# Exploring a minibinder for a fibronectin type III-like domain

The target is a fibronectin type III-like domain-containing protein from Pseudomonadota.

Target sequence: MEARGSQLTASFEVENTGPREGAAVPQLYITLPDGHATPLRLIGWQKLTLKPGEKRSVQVVAEPRTLADFDAKARRWTIAAGTYHVQLARSASEPVQTAQVTLQAAQLP

Starting minibinder: SDSSGNYYFFVVFPAGGEIDVAVSPGVTEKMAKRFVKRMDVSEKDKKRILKKLLKRIKELKEEAKQ

In silico complex, binder last:
């Protein structure tokens, strides 16, 4: 019953404002709420080739496993509850947009 | 090259959770309506997302006026 896709979806629009065809690699990163050991995690990306002036609507779906950590005590992949910062970026060092999502705790099968 | 693209809208939503949005300076209501129309989400979600985008666009316009 997952017709709508994954636990987290990001949508955005990209325009090539330059004079030449080129590649863009929008990347999604997430930070965990309470300053866990991995504060910035890549959860999705897409490679695009855009003509000059081309605008494209893009949707990136983060698979549930990318949001989860393995809980060694429970021996399960789990998503921690909390408010996560989601970053749209051109690279790990070049963020362009930031938003927040509040996730509920979940265990993966 | 890394600086050839502009990003305009950023909509993030978990399944069954709260939607959050961000917009770049200079986007218009017309752009937002066109962007939302093309999203592959329910009509209920499109309405919610558009409302948030338009609010954020208005806020940015007001911030720019000071």

All structures and outcomes here are computed rather than measured, so every statement about binding is a prediction from a modelled interface.

## The binder's strands and helix

What happens when F10I/A22L/F35T is applied to the starting design, our first template?

Result: The modelled interface deteriorates sharply. In the template, binder Phe10 lies on the first strand against a largely hydrophobic target patch that includes Leu28, Val86 and Leu88. Binder Ala22, on the second strand, meets target Gln97, while Phe35, on the helix, covers target Ser11, Phe12 and Glu13. The candidate has no reliable pose, so its contacts cannot be read. Losing both rings may be costly, but no single substitution can be blamed.

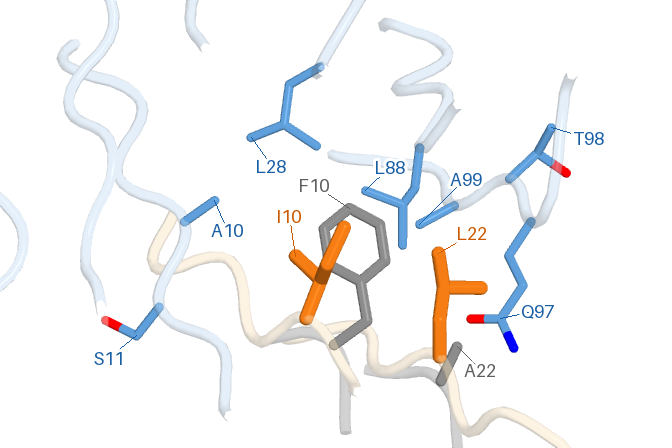
F10I and A22L near target Leu28, Leu88 and Gln97, with old side chains gray, new ones orange and target residues blue. Dashes in these pictures mark polar contacts in a single prediction; the text goes by what most predictions agree on, which may be fewer bonds.

What does F13Y do on the binder's first strand?

Result: The modelled interface holds steady. Binder Phe13 pairs its backbone with target Thr9 and also packs against it. Tyr13 keeps the backbone pairing and loses the packing, which suggests that this side-chain contact matters little. The template stays.

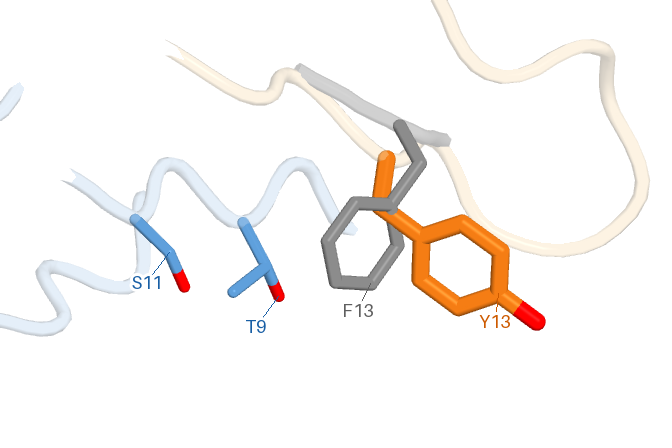
F13Y beside target Thr9 and Ser11.

How does G5K/V23A/D40N compare with the template?

Result: The modelled interface improves. Binder Gly5, at the start of the first strand, offers only a backbone hydrogen bond to target Arg90. Lys5 keeps it and adds packing against target Asn16 and Ala24, as lysine's long hydrocarbon stem allows. Binder residue 23 grazes target Gln97 before and after, loop residue 40 has no lasting target contact, and binder Val12 loses touch with target Val86.

The added packing at position 5 is a plausible source of the gain, though it is not tested alone. All three substitutions carry forward into the new template.

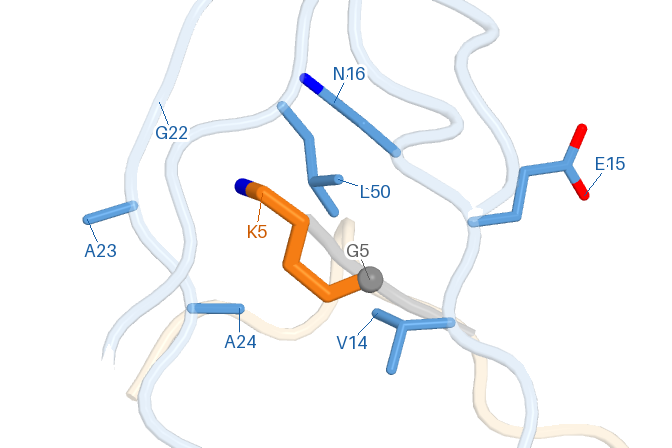
G5K among target Asn16, Gly22 and Ala24.

Does F13Y behave differently on this template?

Result: Again, the modelled interface is essentially unchanged. This time binder Tyr13 gives up its backbone pairing and packing with target Thr9 and lies against Val101, Thr102 and Leu103. Elsewhere, binder Arg34 gains a salt bridge to target Glu13, while binder Phe10 and Ala15 lose some packing. Gains and losses appear to cancel, and Phe13 remains.

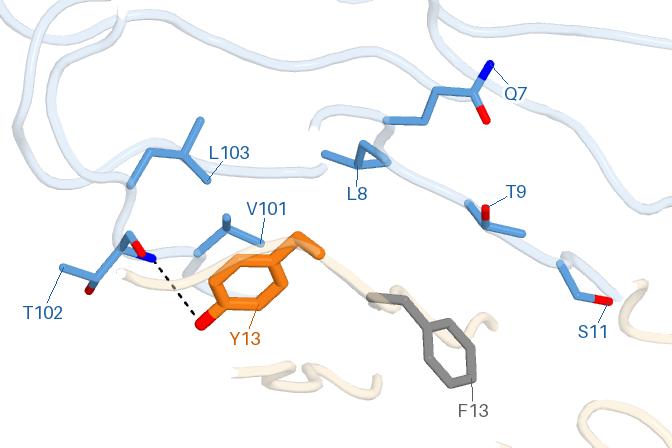
F13Y with target Thr9, Val101, Thr102 and Leu103.

## The first strand and its neighbours

What about an aromatic ring at position 5, with K5F?

Result: The modelled interface stays about level. Binder Phe5 retains lysine's contacts with target Asn16, Ala24 and Arg90 and also reaches Val14, Gly22, Ala23 and Leu50. The site evidently has room for a ring, but the contacts do not explain why wider coverage brings no benefit. The template keeps Lys5.

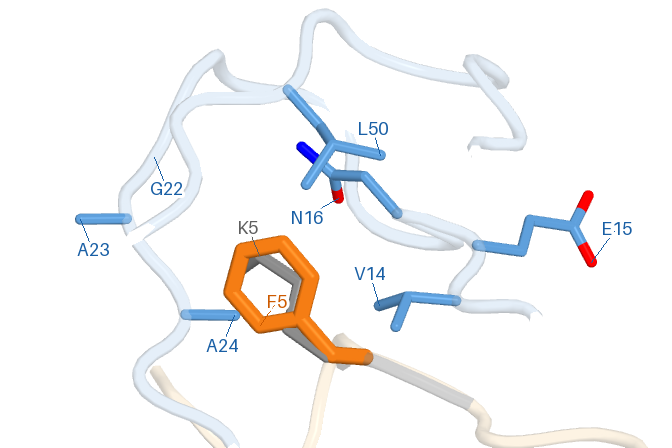
K5F near target Val14, Asn16, Ala24 and Leu50.

How does the candidate Y7M/M31I/F35V fare?

Result: A large deterioration of the modelled interface follows. Binder Tyr7 spans target Phe12, Val14, Pro26, Leu88, Arg90 and Val96, a mostly nonpolar surface suited to a broad ring. Met7 keeps Val14, Pro26 and Leu88 and adds a backbone hydrogen bond to target Gln97.

On the binder's helix, Val35 reaches only target Ser11, and Ile31 brushes target Glu13 where Met31 had no steady contact. The pose shifts, and binder Tyr8 loses its side-chain contacts with target Glu15. Either lost ring could contribute.

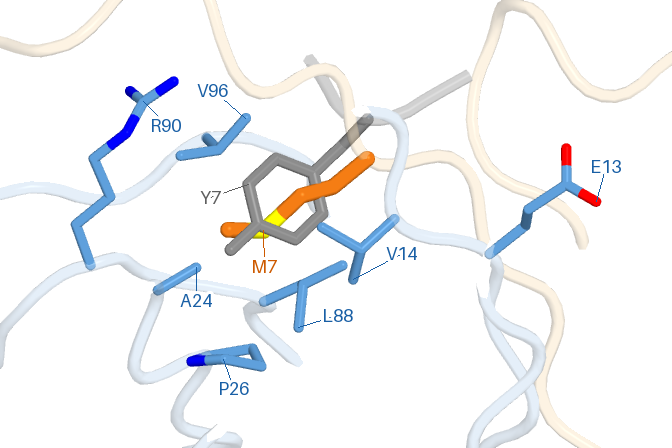
Y7M against target Val14, Pro26 and Leu88.

What comes of Y7G/F13M/P14D, all on the first strand?

Result: The modelled interface deteriorates severely. Binder Gly7 makes backbone hydrogen bonds with target Glu13 and Gln97 but has no side chain to replace tyrosine's packing. Met13 keeps only the backbone pairing with target Thr9. Asp14 reaches target Leu103 as well as proline's partner Val101, putting a charge beside nonpolar groups. Backbone bonds around binder residues 4 to 6 also rearrange. The missing ring is a likely cause, although the effects cannot be separated.

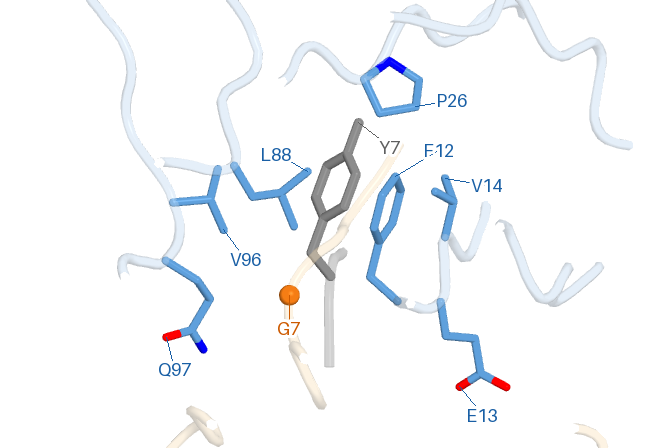
Y7G with target Glu13, Val14, Leu88 and Gln97.

Where does K5Y/Y8W/F35I leave the design?

Result: The modelled interface ends up much poorer. Binder Tyr5 packs widely and hydrogen-bonds to the backbone of target Gly22 and Ala23. Trp8 keeps its backbone pairing with target Glu13 and packs on Glu15 and Lys55, but loses Tyr8's hydrogen bond to Glu15 and its packing on Glu13. Ile35 touches only target Glu13, leaving Ser11 and Phe12. Since a ring at position 5 was tolerated earlier, suspicion falls more on the other two substitutions.

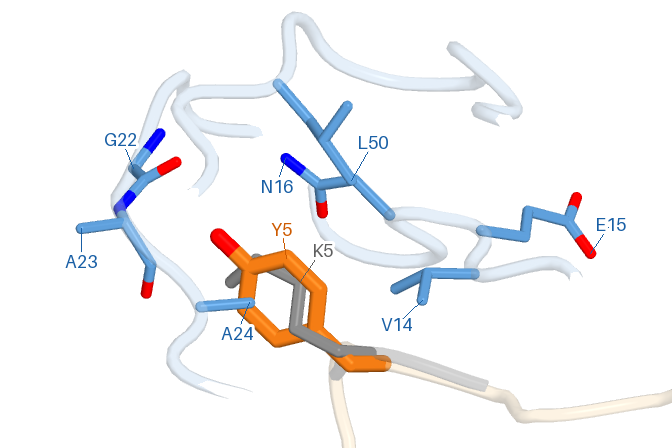
K5Y near target Asn16, Gly22, Ala23 and Leu50.

## The helix and the second strand

What does F35N do by itself?

Result: The modelled interface deteriorates substantially. Binder Asn35 hydrogen-bonds to target Glu13 and Ser57, replacing the ring's packing across Ser11, Phe12 and Glu13. The pose moves: binder Phe9 comes into contact with the target, while binder Tyr7 loses target Phe12 and binder Phe10 loses target Leu28. This isolated substitution suggests that Phe35 helps seat the whole binder, a job a small polar side chain does poorly.

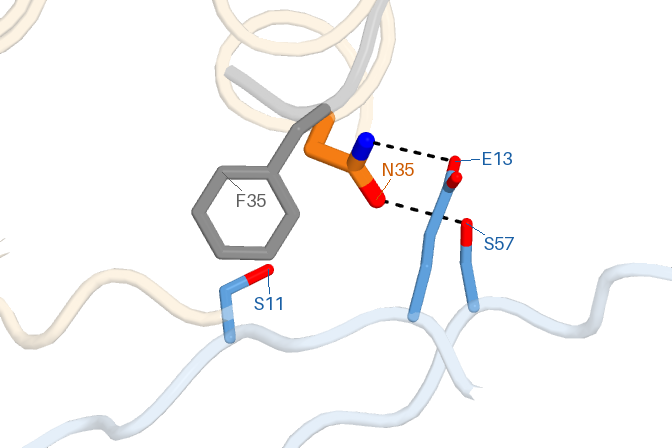
F35N beside target Ser11, Glu13 and Ser57, with the old binder laid onto the new pose.

And A23G, on the second strand?

Result: The modelled interface suffers a large deterioration. Binder Ala23 only skims target Gln97, yet with Gly23 no dependable pose emerges. So faint a contact cannot explain the outcome. Both valine and alanine support a pose, so glycine's flexibility may be unsettling the binder's own strand.

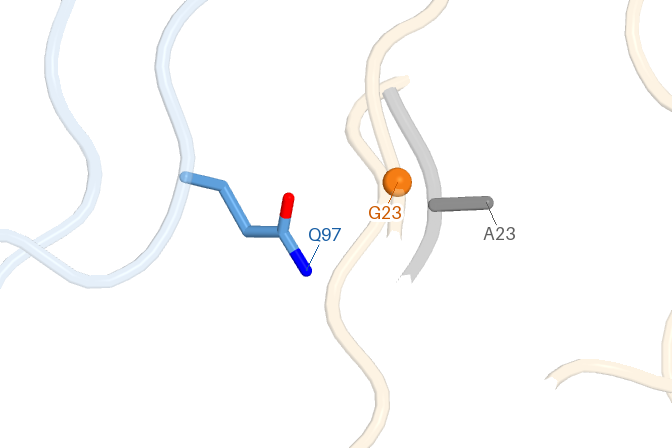
A23G near target Gln97, with the candidate laid onto the template's pose.

## The amino-terminal end

What is the effect of removing a hydroxyl with Y8F?

Result: There is little change in the modelled interface. Binder Phe8 still packs on target Glu15, but loses the hydrogen bond to it, along with Tyr8's packing and backbone pairing with Glu13. Binder Lys5 picks up target Gly22. The hydroxyl seems dispensable, perhaps because an exposed glutamate can bond to water instead. Tyr8 stays in the template.

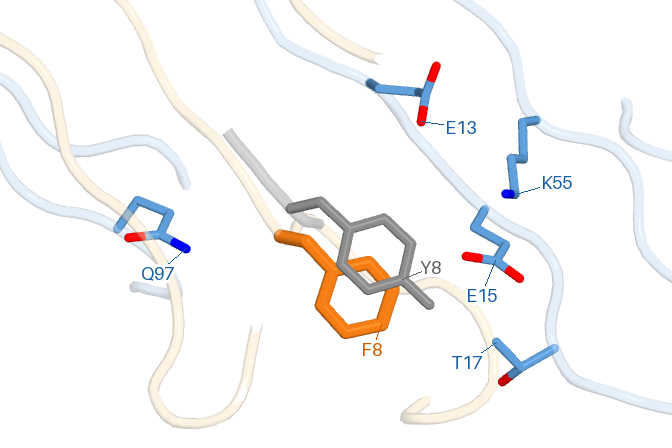
Y8F beside target Glu13 and Glu15.

How do the loop substitutions S1L/S4Y/M39N play out?

Result: The modelled interface deteriorates heavily. Binder Ser4 hydrogen-bonds through the backbone with target Thr17. Tyr4 abandons this and, in a shifted pose, lies on target Val14, Pro26, Leu88, Arg90 and Val96, the surface Tyr7 covers in the template. Binder Leu1 packs on target Gly22 instead of brushing Arg90 and Glu94, and residue 39 trades a faint contact with target Ser11 for faint ones with Thr9 and Gln59. The new tyrosine may compete for Tyr7's site, though it is not tested alone.

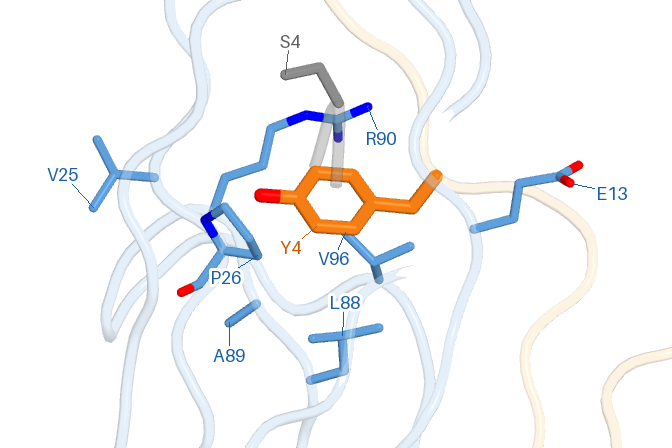
S4Y near target Pro26, Leu88, Arg90 and Val96, with the old binder laid onto the new pose.

## Along both strands

What follows from A22G?

Result: The modelled interface is far poorer. Binder Ala22 rests against target Gln97, whereas Gly22 makes only glancing contact with Ala99 and Gln100. Binder Phe10, Phe13 and Ala15 also lose some packing. The methyl group may both fill a small space and limit the second strand's flexibility.

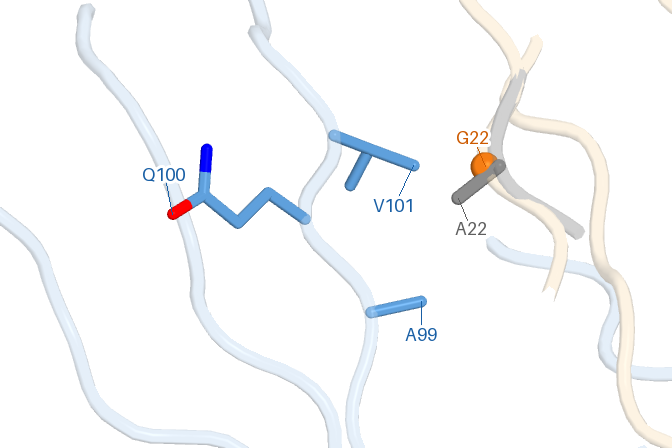
A22G near target Ala99, Gln100 and Val101, with the old binder laid onto the new pose.

How does F13Y/P14M/F35Y compare?

Result: The modelled interface deteriorates. Binder Tyr13 leaves target Thr9 for Gln7, Leu8 and Leu103, and Met14 swaps proline's packing on target Val101 for backbone pairing with Gln7. Tyr35 hydrogen-bonds to target Ser57 and still touches Ser11, but loses Phe12 and Glu13. The pose shifts, and binder Lys5 loses target Asn16 and Arg90. F13Y alone was neutral, which points toward the other substitutions or the combination.

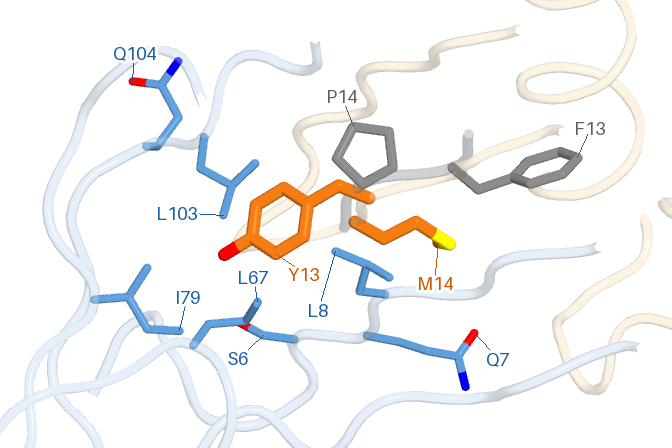
F13Y and P14M near target Gln7, Leu8 and Leu103.

What happens with Y7L alone?

Result: The modelled interface deteriorates steeply. Binder Leu7 keeps target Val14, Leu88 and Val96 but no longer reaches Phe12, Pro26 or Arg90. Added packing by binder Lys5 and Pro14 does not compensate. Together with the methionine and glycine candidates, this suggests that the site needs the breadth of a ring, beyond simple hydrophobicity.

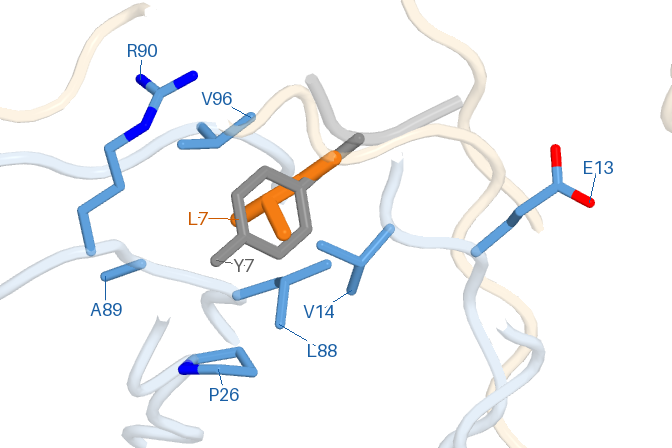
Y7L among target Val14, Pro26, Leu88 and Val96.

What does P14T do at the end of the first strand?

Result: The modelled interface improves. Binder Thr14 keeps proline's contact with target Val101 and adds Leu103. Binder Gly16 now pairs its backbone with target Gly5, binder Phe10 gains target Phe12, and binder Val12 regains target Val86, although binder Ala15 leaves target Ser6.

Threonine favors strands and offers a methyl group for packing, which may let the pairing extend. Simply removing proline may not be enough, since the aspartate and methionine candidates fared poorly, albeit with other substitutions present. P14T joins the template.

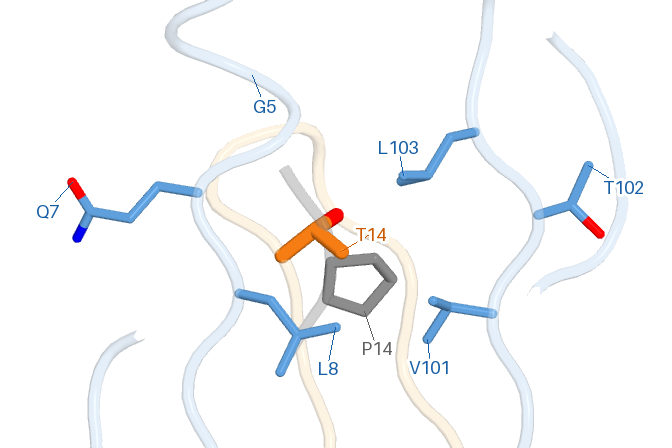
P14T beside target Val101 and Leu103.

## What this target wants from a binder

The best design carries G5K/P14T/V23A/D40N, and its modelled interface is confidently predicted and greatly improved over the start.

Final sequence: SDSSKNYYFFVVFTAGGEIDVAASPGVTEKMAKRFVKRMNVSEKDKKRILKKLLKRIKELKEEAKQ

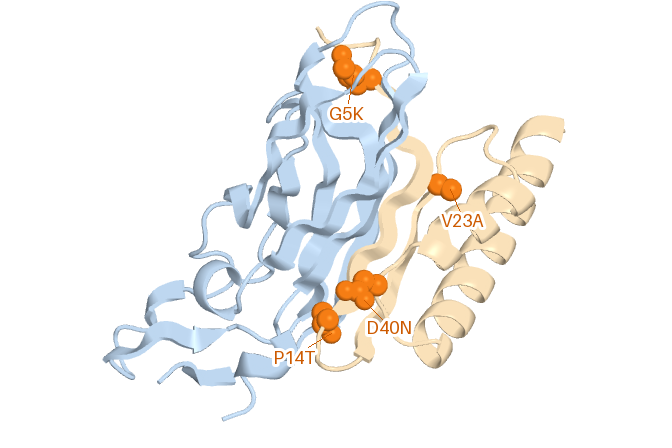
The final complex, with the target pale blue, the binder pale orange and side chains that differ from the start as orange spheres.

The predictions favor a binder strand that pairs backbone to backbone along target Gln7 to Glu15, extended by loop bonds to target Gly5 and Thr17. Binder Tyr7 and Phe35 have the clearest support as anchors, each apparently needing a broad aromatic side chain. Phe10 and Val12 cover hydrophobic target surface and look worth keeping, though neither is tested alone.

Threonine is favored at binder position 14, beside target Val101 and Leu103. Position 5 accepts lysine or phenylalanine packed near target Asn16 and Ala24, while positions 8 and 13 take either phenylalanine or tyrosine. On the second strand, the models favor keeping Ala22 and Ala23, with Asp20 and Ser24 supplying hydrogen bonds to target Gln100 and Gln97.

The predictions argue against glycine at binder positions 22 and 23, against shrinking the rings at 7 and 35, and, more tentatively, against an aromatic residue at 4. New hydrogen bonds are not predicted to make up for lost anchor packing.